Q: What surface does this minibinder cover on its target, a guanosine-3',5'-bis(diphosphate) 3'-pyrophosphohydrolase from Youngiibacter?

The target: MIVEIGKLRTLPELERAITLAAICHVGQVDLMGTPYILHPLRVMGGVATYDEKVAAALHDLVEDTDITLQDLKDLGFKEEIVSAVDALTKRDEEKYMDYVKRATEDPIAIRVKLSDLIDNLGKTEELPDDEVKDKRRKKYTKALKFVEDAISRSGK

The starting binder: SEEVARIIAAIDALLAEATNNANRKFLKKLKEMAELAKNPEEIEKVRQMLQTAEGALDTYDKTSGKGSPSIQKAKDIVFTELLKILQ

In silico complex, binder last:
């Protein structure tokens, strides 16, 4: 069984994504100290299609781990998945709302971003009532409205 | 903990043979997780992470209506062996 761990590419794409995310997020926690992997899994549960679930499981890997987009390609994730994860990865000099707009331009990423924002808003409400909570609520509420409007304009 | 040491040694053997950067990064993370399991204070966090990911695979399997061989393979590769160490 240990030999099979080195052959992630032999797994179907969704199982590969979940396994990669579960291991690569080890030791990471959210603002409440809860294992970070729970977030991508909840986001995955909030999307409909197989490709959306794959992208959701992976969506924070490039941002929050040392995994790169090239690593995803080398692990055999198809181009549509890699492009969606790219669209879901904020760049260092990118303003937050420019990033959100870019995420809405990818047909997989837009659905994942919607689920991501819903989860982030829910988790934000669990924080103590303070300045951090207020800033996060405002940021995610604005982004959520933008994504919902973008979905409506596309007729999806 | 003898099983943790055996797992780490197996991962190190795979790392020595790895020619792909993505596989090396994945194997290093597996090793980090196994190293965390040596510390009793971290075992519960590692166990919860593995059980949650395994639960996601189980939920997907039930929704598809079939016990998929590929889901059992993913469970065997990562979750069955690592959860044994933590039990």
């Amino acid at each position: 069984m240990i030999v099979e761990i080195g052959k992630l590419r032999t797994l179907p794409e969704l199982e590969r994504a979940i396994t990669l995310a579960a291991i690569c997020h080890v030791g990471q926690v959210d603002l409440m100290g809860t294992p970070y992997i729970l977030h991508p899994l909840r986001v995955m549960g909030g999307v409909a299609t197989y490709d959306e679930k794959v992208a959701a499981a992976l969506h924070d890997l490039v941002e929050d781990t040392d995994i790169t987009l090239q690593d995803l390609k080398d692990l055999g994730f198809k181009e549509e998945i890699v492009s969606a994860v790219d669209a879901l990865t904020k760049r260092d000099e990118e303003k937050y709302m420019d990033y959100v707009k870019r995420a809405t331009e990818d047909p997989i990423a837009i659905r994942v971003k919607l689920s991501d924002l819903i989860d982030n808003l829910g988790k934000t409400e669990e924080l103590p009532d303070d300045e951090v909570k207020d800033k996060r609520r405002k940021k995610y509420t604005k982004a959520l409205k933008f994504v919902e409007d973008a979905i409506s304009r596309s007729g999806k | 903990s003898e099983e943790v040491a055996r797992i780490i040694a197996a991962i190190d053997a795979l790392l020595a043979e790895a020619t792909n950067n993505a596989n090396r990064k994945f194997l290093k993370k597996l090793k980090e997780m196994a190293e965390l399991a040596k510390n009793p204070e971290e075992i519960e966090k590692v166990r919860q992470m593995l059980q949650t990911a395994e639960g996601a695979l189980d939920t997907y399997d039930k929704t598809s209506g079939k016990g998929s061989p590929s889901i059992q393979k993913a469970k065997d590769i990562v979750f069955t062996e690592l959860l044994k160490i933590l039990q």

A: Its four helices cover a largely hydrophobic patch on the target's N-terminal helices and loops, with the acidic Asp66 and Asp71 at one edge. All structures and binding effects here come from computation, not measurement.

Q: Each trial swaps binder residues in the parent, the best design so far. Does lysine 38 to glutamine make a poorer binder?

A: No, an equivalent one is predicted, and the parent stays. Neither side chain, on helix 2, makes steady contact with the target, which probably explains the tolerance.

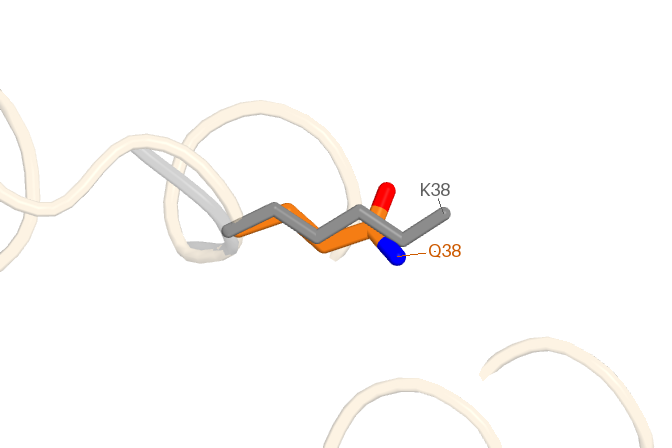
Lysine 38 to glutamine, with old side chains gray, new ones orange and target residues blue, though none is near enough to appear here. Each close-up shows one of several predicted models, with close polar atoms joined by dashes; a bond that most other predictions lack is treated as absent in the text.

Q: Does alanine 10 to leucine, with isoleucine 11 to tryptophan, lose affinity?

A: Yes, predicted affinity falls, and the pair is dropped. On helix 1, Ala10 rests against target Ile2, which Ile11 only grazes. The larger residues may crowd that spot, but the variant's pose is uncertain.

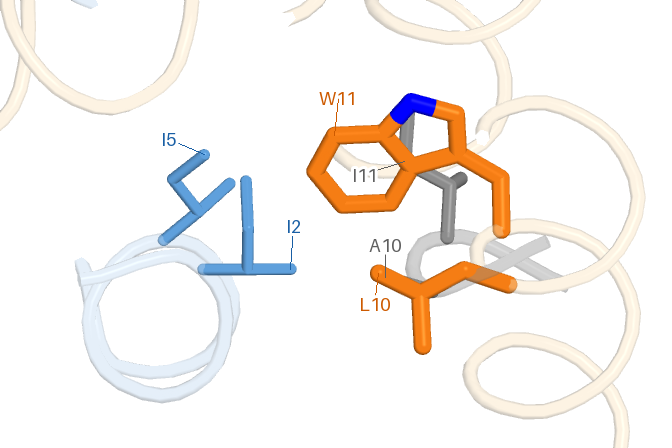
Alanine 10 to leucine and isoleucine 11 to tryptophan, overlaid near target Ile2 and Ile5.

Q: Is alanine 22 to asparagine predicted to strengthen or weaken binding?

A: To weaken it, so alanine stays. Its methyl group, on helix 2, fits against target Asp71 and Leu75. A larger, polar amide may not fit there, though no reliable pose emerges to show this.

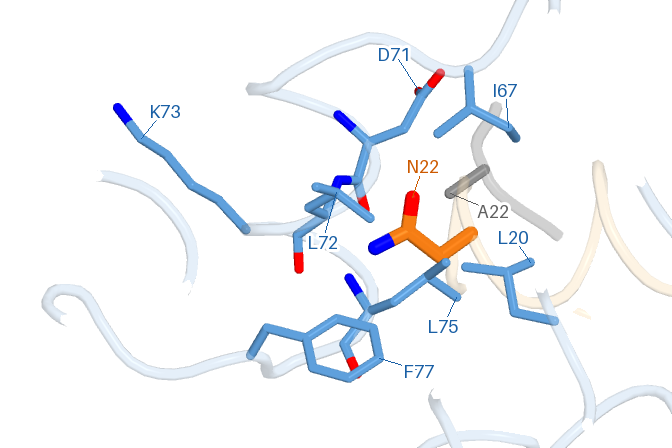
Alanine 22 to asparagine, overlaid near target Asp71 and Leu75.

Q: Do leucine 30 to alanine and isoleucine 77 to alanine together make a poorer binder?

A: Yes, poorer in the prediction, with no dependable pose, and neither is kept. Leu30 on helix 2 meets target Ile5 and Ile23, while Ile77 on helix 4 covers target Glu4, Ile5 and Leu11. Trimming both probably sacrifices hydrophobic burial.

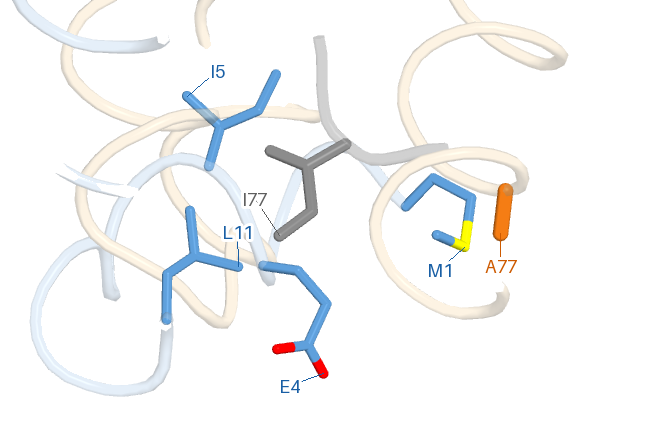
Isoleucine 77 to alanine, overlaid near target Glu4, Ile5 and Leu11.

Q: Does valine 78 to tyrosine lose affinity?

A: Yes, computed affinity drops, so valine remains. From helix 4 it nestles against target Thr19 and Ile23. A phenol ring may be too bulky there, although its placement is unresolved.

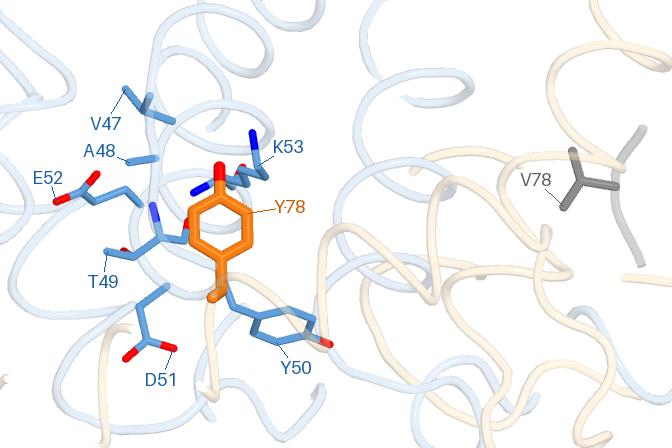
Valine 78 to tyrosine, overlaid with target Val47 through Lys53 drawn.

Q: Would leucine 50 to isoleucine strengthen or weaken binding?

A: It is predicted to weaken it and is set aside. Leu50, on helix 3, has no steady target contact, and the variant has no trustworthy pose, so contacts don't explain this loss.

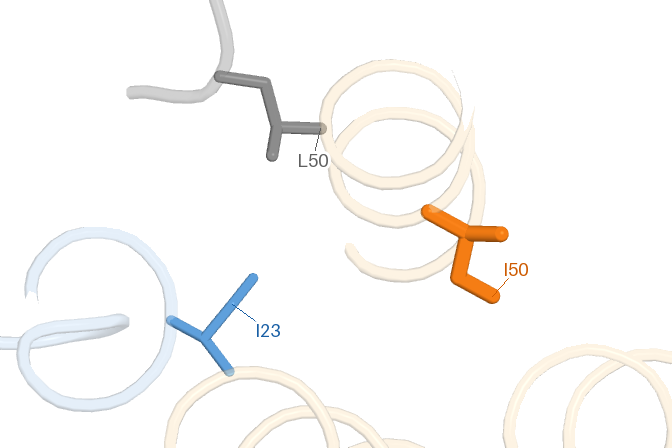
Leucine 50 to isoleucine, overlaid near target Ile23.

Q: Is the variant with alanine 10 to lysine and isoleucine 71 to glutamate a poorer binder?

A: Yes, it is predicted to be, and the parent stands. Ala10 touches target Ile2, and Ile71 on helix 4 lies against target Glu15. The new pose is uncertain, but lysine beside a hydrophobic group or glutamate beside another acid could each be costly.

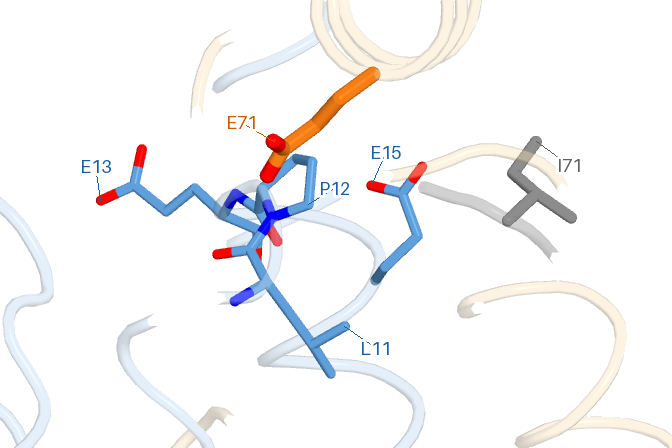
Isoleucine 71 to glutamate, overlaid near target Glu13 and Glu15.

Q: Does methionine 33 to arginine, with lysine 73 to alanine, lose affinity?

A: Yes, modelled affinity declines, and both are discarded. Met33 on helix 2 covers target Val26, while Lys73 on helix 4 hydrogen-bonds to target Thr10 and leans on target Leu11. Charging the first or shortening the second could hurt, but the pose is too doubtful to say.

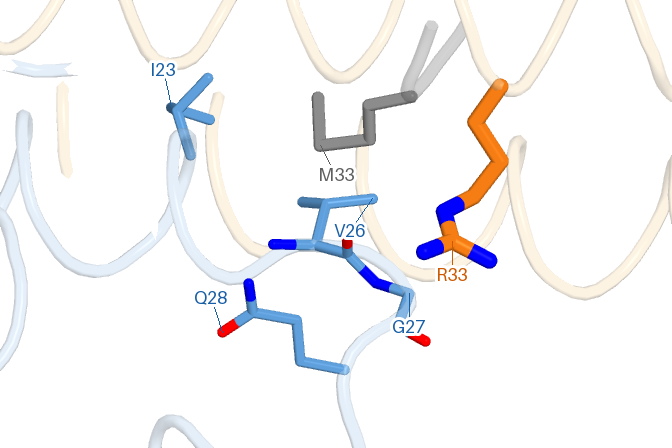
Methionine 33 to arginine, overlaid near target Ile23 and Val26.

Q: Do lysine 29 to glutamate and leucine 57 to tyrosine strengthen or weaken binding?

A: They are predicted to weaken it and are not kept. Lys29 on helix 2 lies along target Ile23 and Cys24, and Leu57 on helix 3 meets target Ile18. Either aliphatic fit may be disturbed, though the variant cannot be placed reliably.

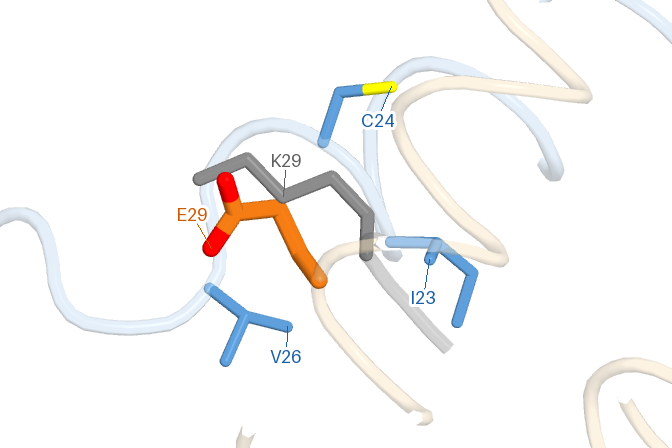
Lysine 29 to glutamate, overlaid near target Ile23, Cys24 and Val26.

Q: Does leucine 50 to isoleucine, now with alanine 53 to threonine, make a poorer binder?

A: Yes, a poorer one is predicted, with an uncertain pose, so the parent stays. Ala53 on helix 3 just brushes target Ala22. Since Ile50 is unfavorable alone, threonine cannot be singled out.

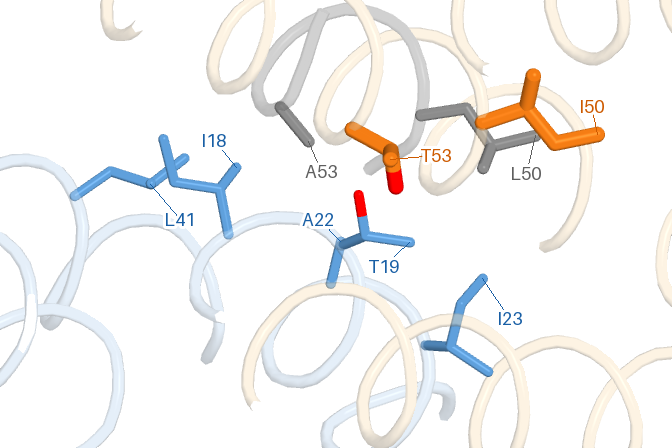
Alanine 53 to threonine and leucine 50 to isoleucine, overlaid near target Ala22 and Ile23.

Q: Does asparagine 23 to aspartate lose affinity?

A: No, it gains predicted affinity and becomes the parent. On helix 2, asparagine hydrogen-bonds to the backbone of target Gly6, whereas aspartate forms a salt bridge with target Arg9. The side chains are similar in size, so the complementary charge is the likely benefit.

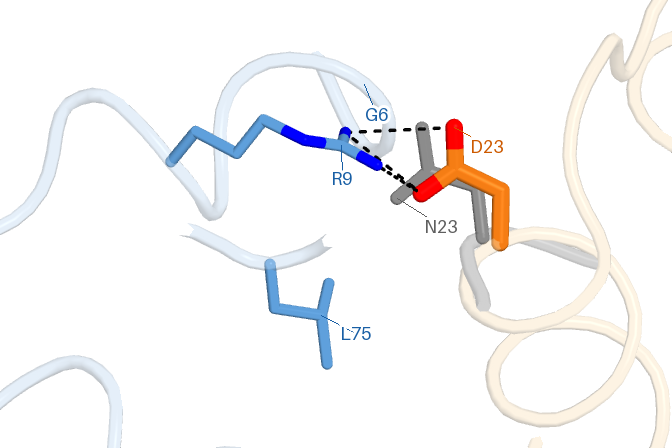
Asparagine 23 to aspartate, beside target Gly6 and Arg9.

Q: Do isoleucine 7 to tyrosine and methionine 49 to lysine strengthen or weaken binding?

A: They are predicted to strengthen it greatly, and both carry forward. Position 7 on helix 1 moves its contact from target Ile2 to Val3, and position 49 on helix 3 from target Val26 to Gly27. Binder Leu30 leaves target Ile5. The ring and the long lysine may suit these loops, but neither earns the credit alone.

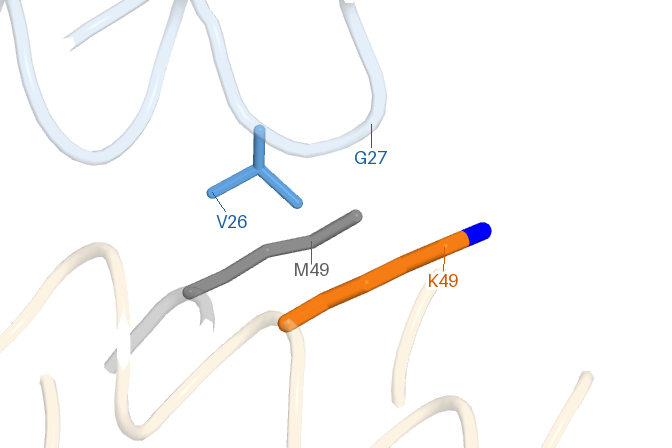
Methionine 49 to lysine, beside target Val26 and Gly27.

Q: Is the lysine 49 to valine variant a poorer binder?

A: Yes, far poorer by prediction, so lysine stays. Valine touches target Val26, as methionine does, instead of Gly27. Binder Thr52 shifts from target Pro35 to Leu38, and binder Ala22 loses a backbone hydrogen bond to target Asp71. Lysine's reach or charge may help seat the binder.

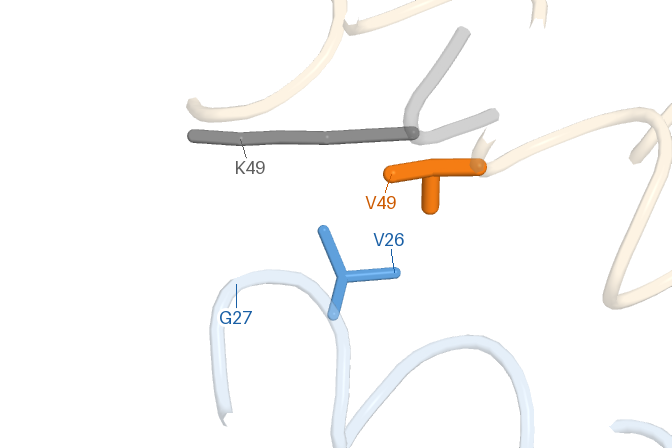
Lysine 49 to valine, beside target Val26 and Gly27.

Q: Does phenylalanine 26 to tyrosine, with tyrosine 60 to methionine, lose affinity?

A: Yes, predicted affinity falls sharply, and both are dropped. On helix 2, Tyr26 keeps phenylalanine's contacts with target Ile5, Leu8 and Ile23 and adds a hydrogen bond to Ile5's backbone. On helix 3, position 60 leaves target Leu14, Glu15 and Ile18 for Leu41 and Arg42. The pose shifts and binder Ala22 loses its bond to target Asp71, changes that may outweigh the added bond.

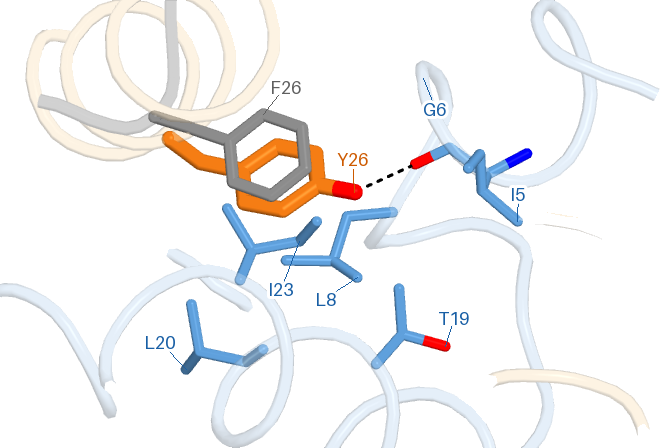
Phenylalanine 26 to tyrosine, among target Ile5, Leu8 and Ile23.

Q: Would lysine 25 to aspartate and glutamate 81 to lysine strengthen or weaken binding?

A: They are predicted to weaken it severely, leaving no credible pose, so the parent remains. Lys25 on helix 2 forms a salt bridge with target Asp71 and hydrogen-bonds to target Asp66's backbone. Aspartate would plausibly be repelled there, though replacing Glu81, on helix 4 against target Met1, may also matter.

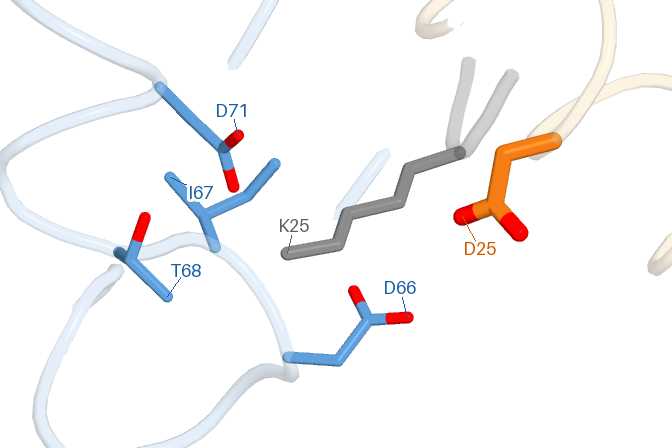
Lysine 25 to aspartate, overlaid near target Asp66, Ile67 and Asp71.

Q: Do phenylalanine 26 to valine and glutamate 81 to proline make a poorer binder?

A: No, a much better one is predicted, and it becomes the parent. Binder Val26 keeps target Ile5 and Ile23 but releases Leu8, while Pro81 touches target Val3 as well as Met1. Binder Asn20 gains a hydrogen bond to target Arg9, and binder Lys29 and Ala53 reach target Val26. Less bulk may allow closer seating, or proline may suit the target's nonpolar tip; their shares are unknown.

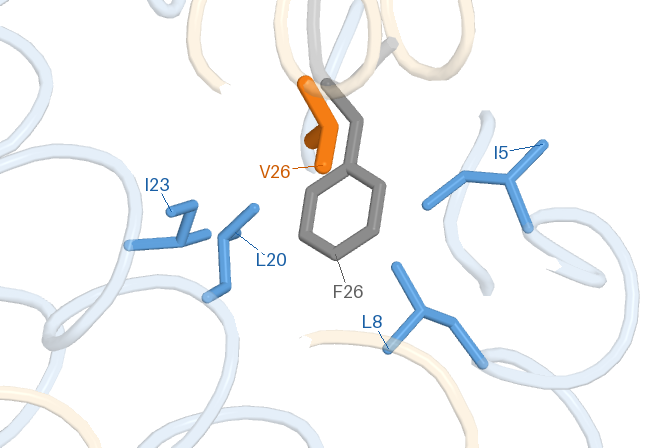
Phenylalanine 26 to valine, among target Ile5, Leu8 and Ile23.

Q: Does tyrosine 7 to valine, with lysine 73 to isoleucine, lose affinity?

A: Yes, computed affinity is lower, and neither is kept. Val7 gives up target Val3 and only skims Ile2. Ile73 retains target Leu11 but cannot hydrogen-bond to Thr10. Binder Ile11 also loses target Val3, and binder Val78 loses target Thr19, suggesting a looser fit.

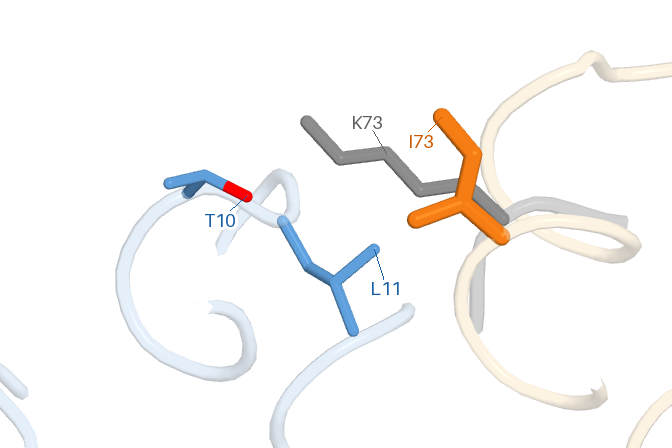
Lysine 73 to isoleucine, beside target Thr10 and Leu11.

Q: Do asparagine 21 to alanine and alanine 74 to leucine strengthen or weaken binding?

A: They are predicted to weaken it greatly and are discarded. Position 21 on helix 2 loses a faint contact with target Asp71. On helix 4, Ala74 sits against target Leu11 and Thr19, but leucine meets target Ile18 and Ala22 instead. The pose shifts, taking binder Tyr7 and Ile11 off target Val3. Leucine may act as a wedge, though it is not tested alone.

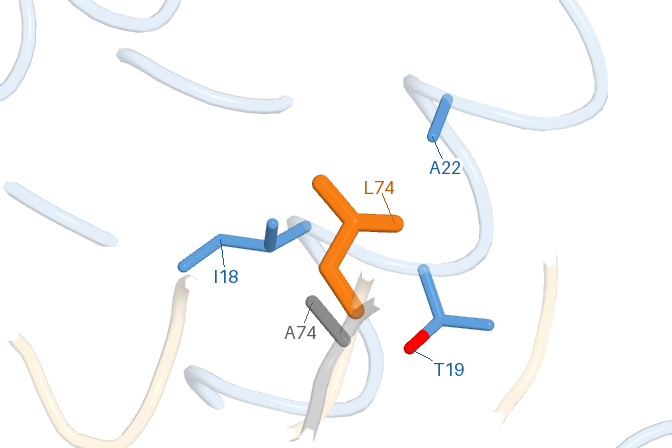
Alanine 74 to leucine, near target Ile18, Thr19 and Ala22.

Q: Which design is best overall?

A: The one carrying Tyr7, Asp23, Val26, Lys49 and Pro81, which has a confidently modelled interface and far stronger predicted binding than the start.

Its sequence: SEEVARYIAAIDALLAEATNNADRKVLKKLKEMAELAKNPEEIEKVRQKLQTAEGALDTYDKTSGKGSPSIQKAKDIVFTPLLKILQ

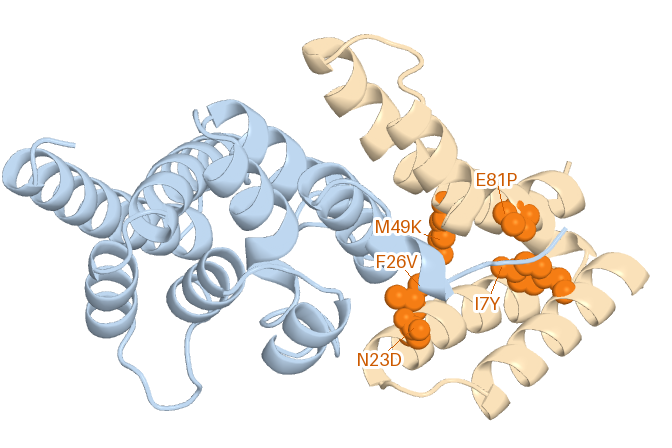
The final complex, with the target pale blue, the binder pale orange and side chains changed from the start as orange spheres.

Q: What does this target want from a binder?

A: The predictions favor a hydrophobic center, with binder Val26, Leu30, Ile77 and Val78 covering target Ile5, Leu11 and Ile23, and small alanines at binder positions 22 and 74. Around it they favor complementary polar groups: binder Asp23 for target Arg9, Lys25 for target Asp71, and Lys73 for target Thr10. At the edges they favor binder Tyr7 and Pro81 on target Val3, a long lysine at 49 by target Gly27, and Tyr60 on target Leu14 and Ile18.

They disfavor asparagine at binder position 22, valine at 49, isoleucine at 50 and tyrosine at 78. Paired swaps also argue, less directly, against trimming the hydrophobic Leu30 and Ile77, enlarging Ala10 or Ala74, and facing the target's acids with more acids.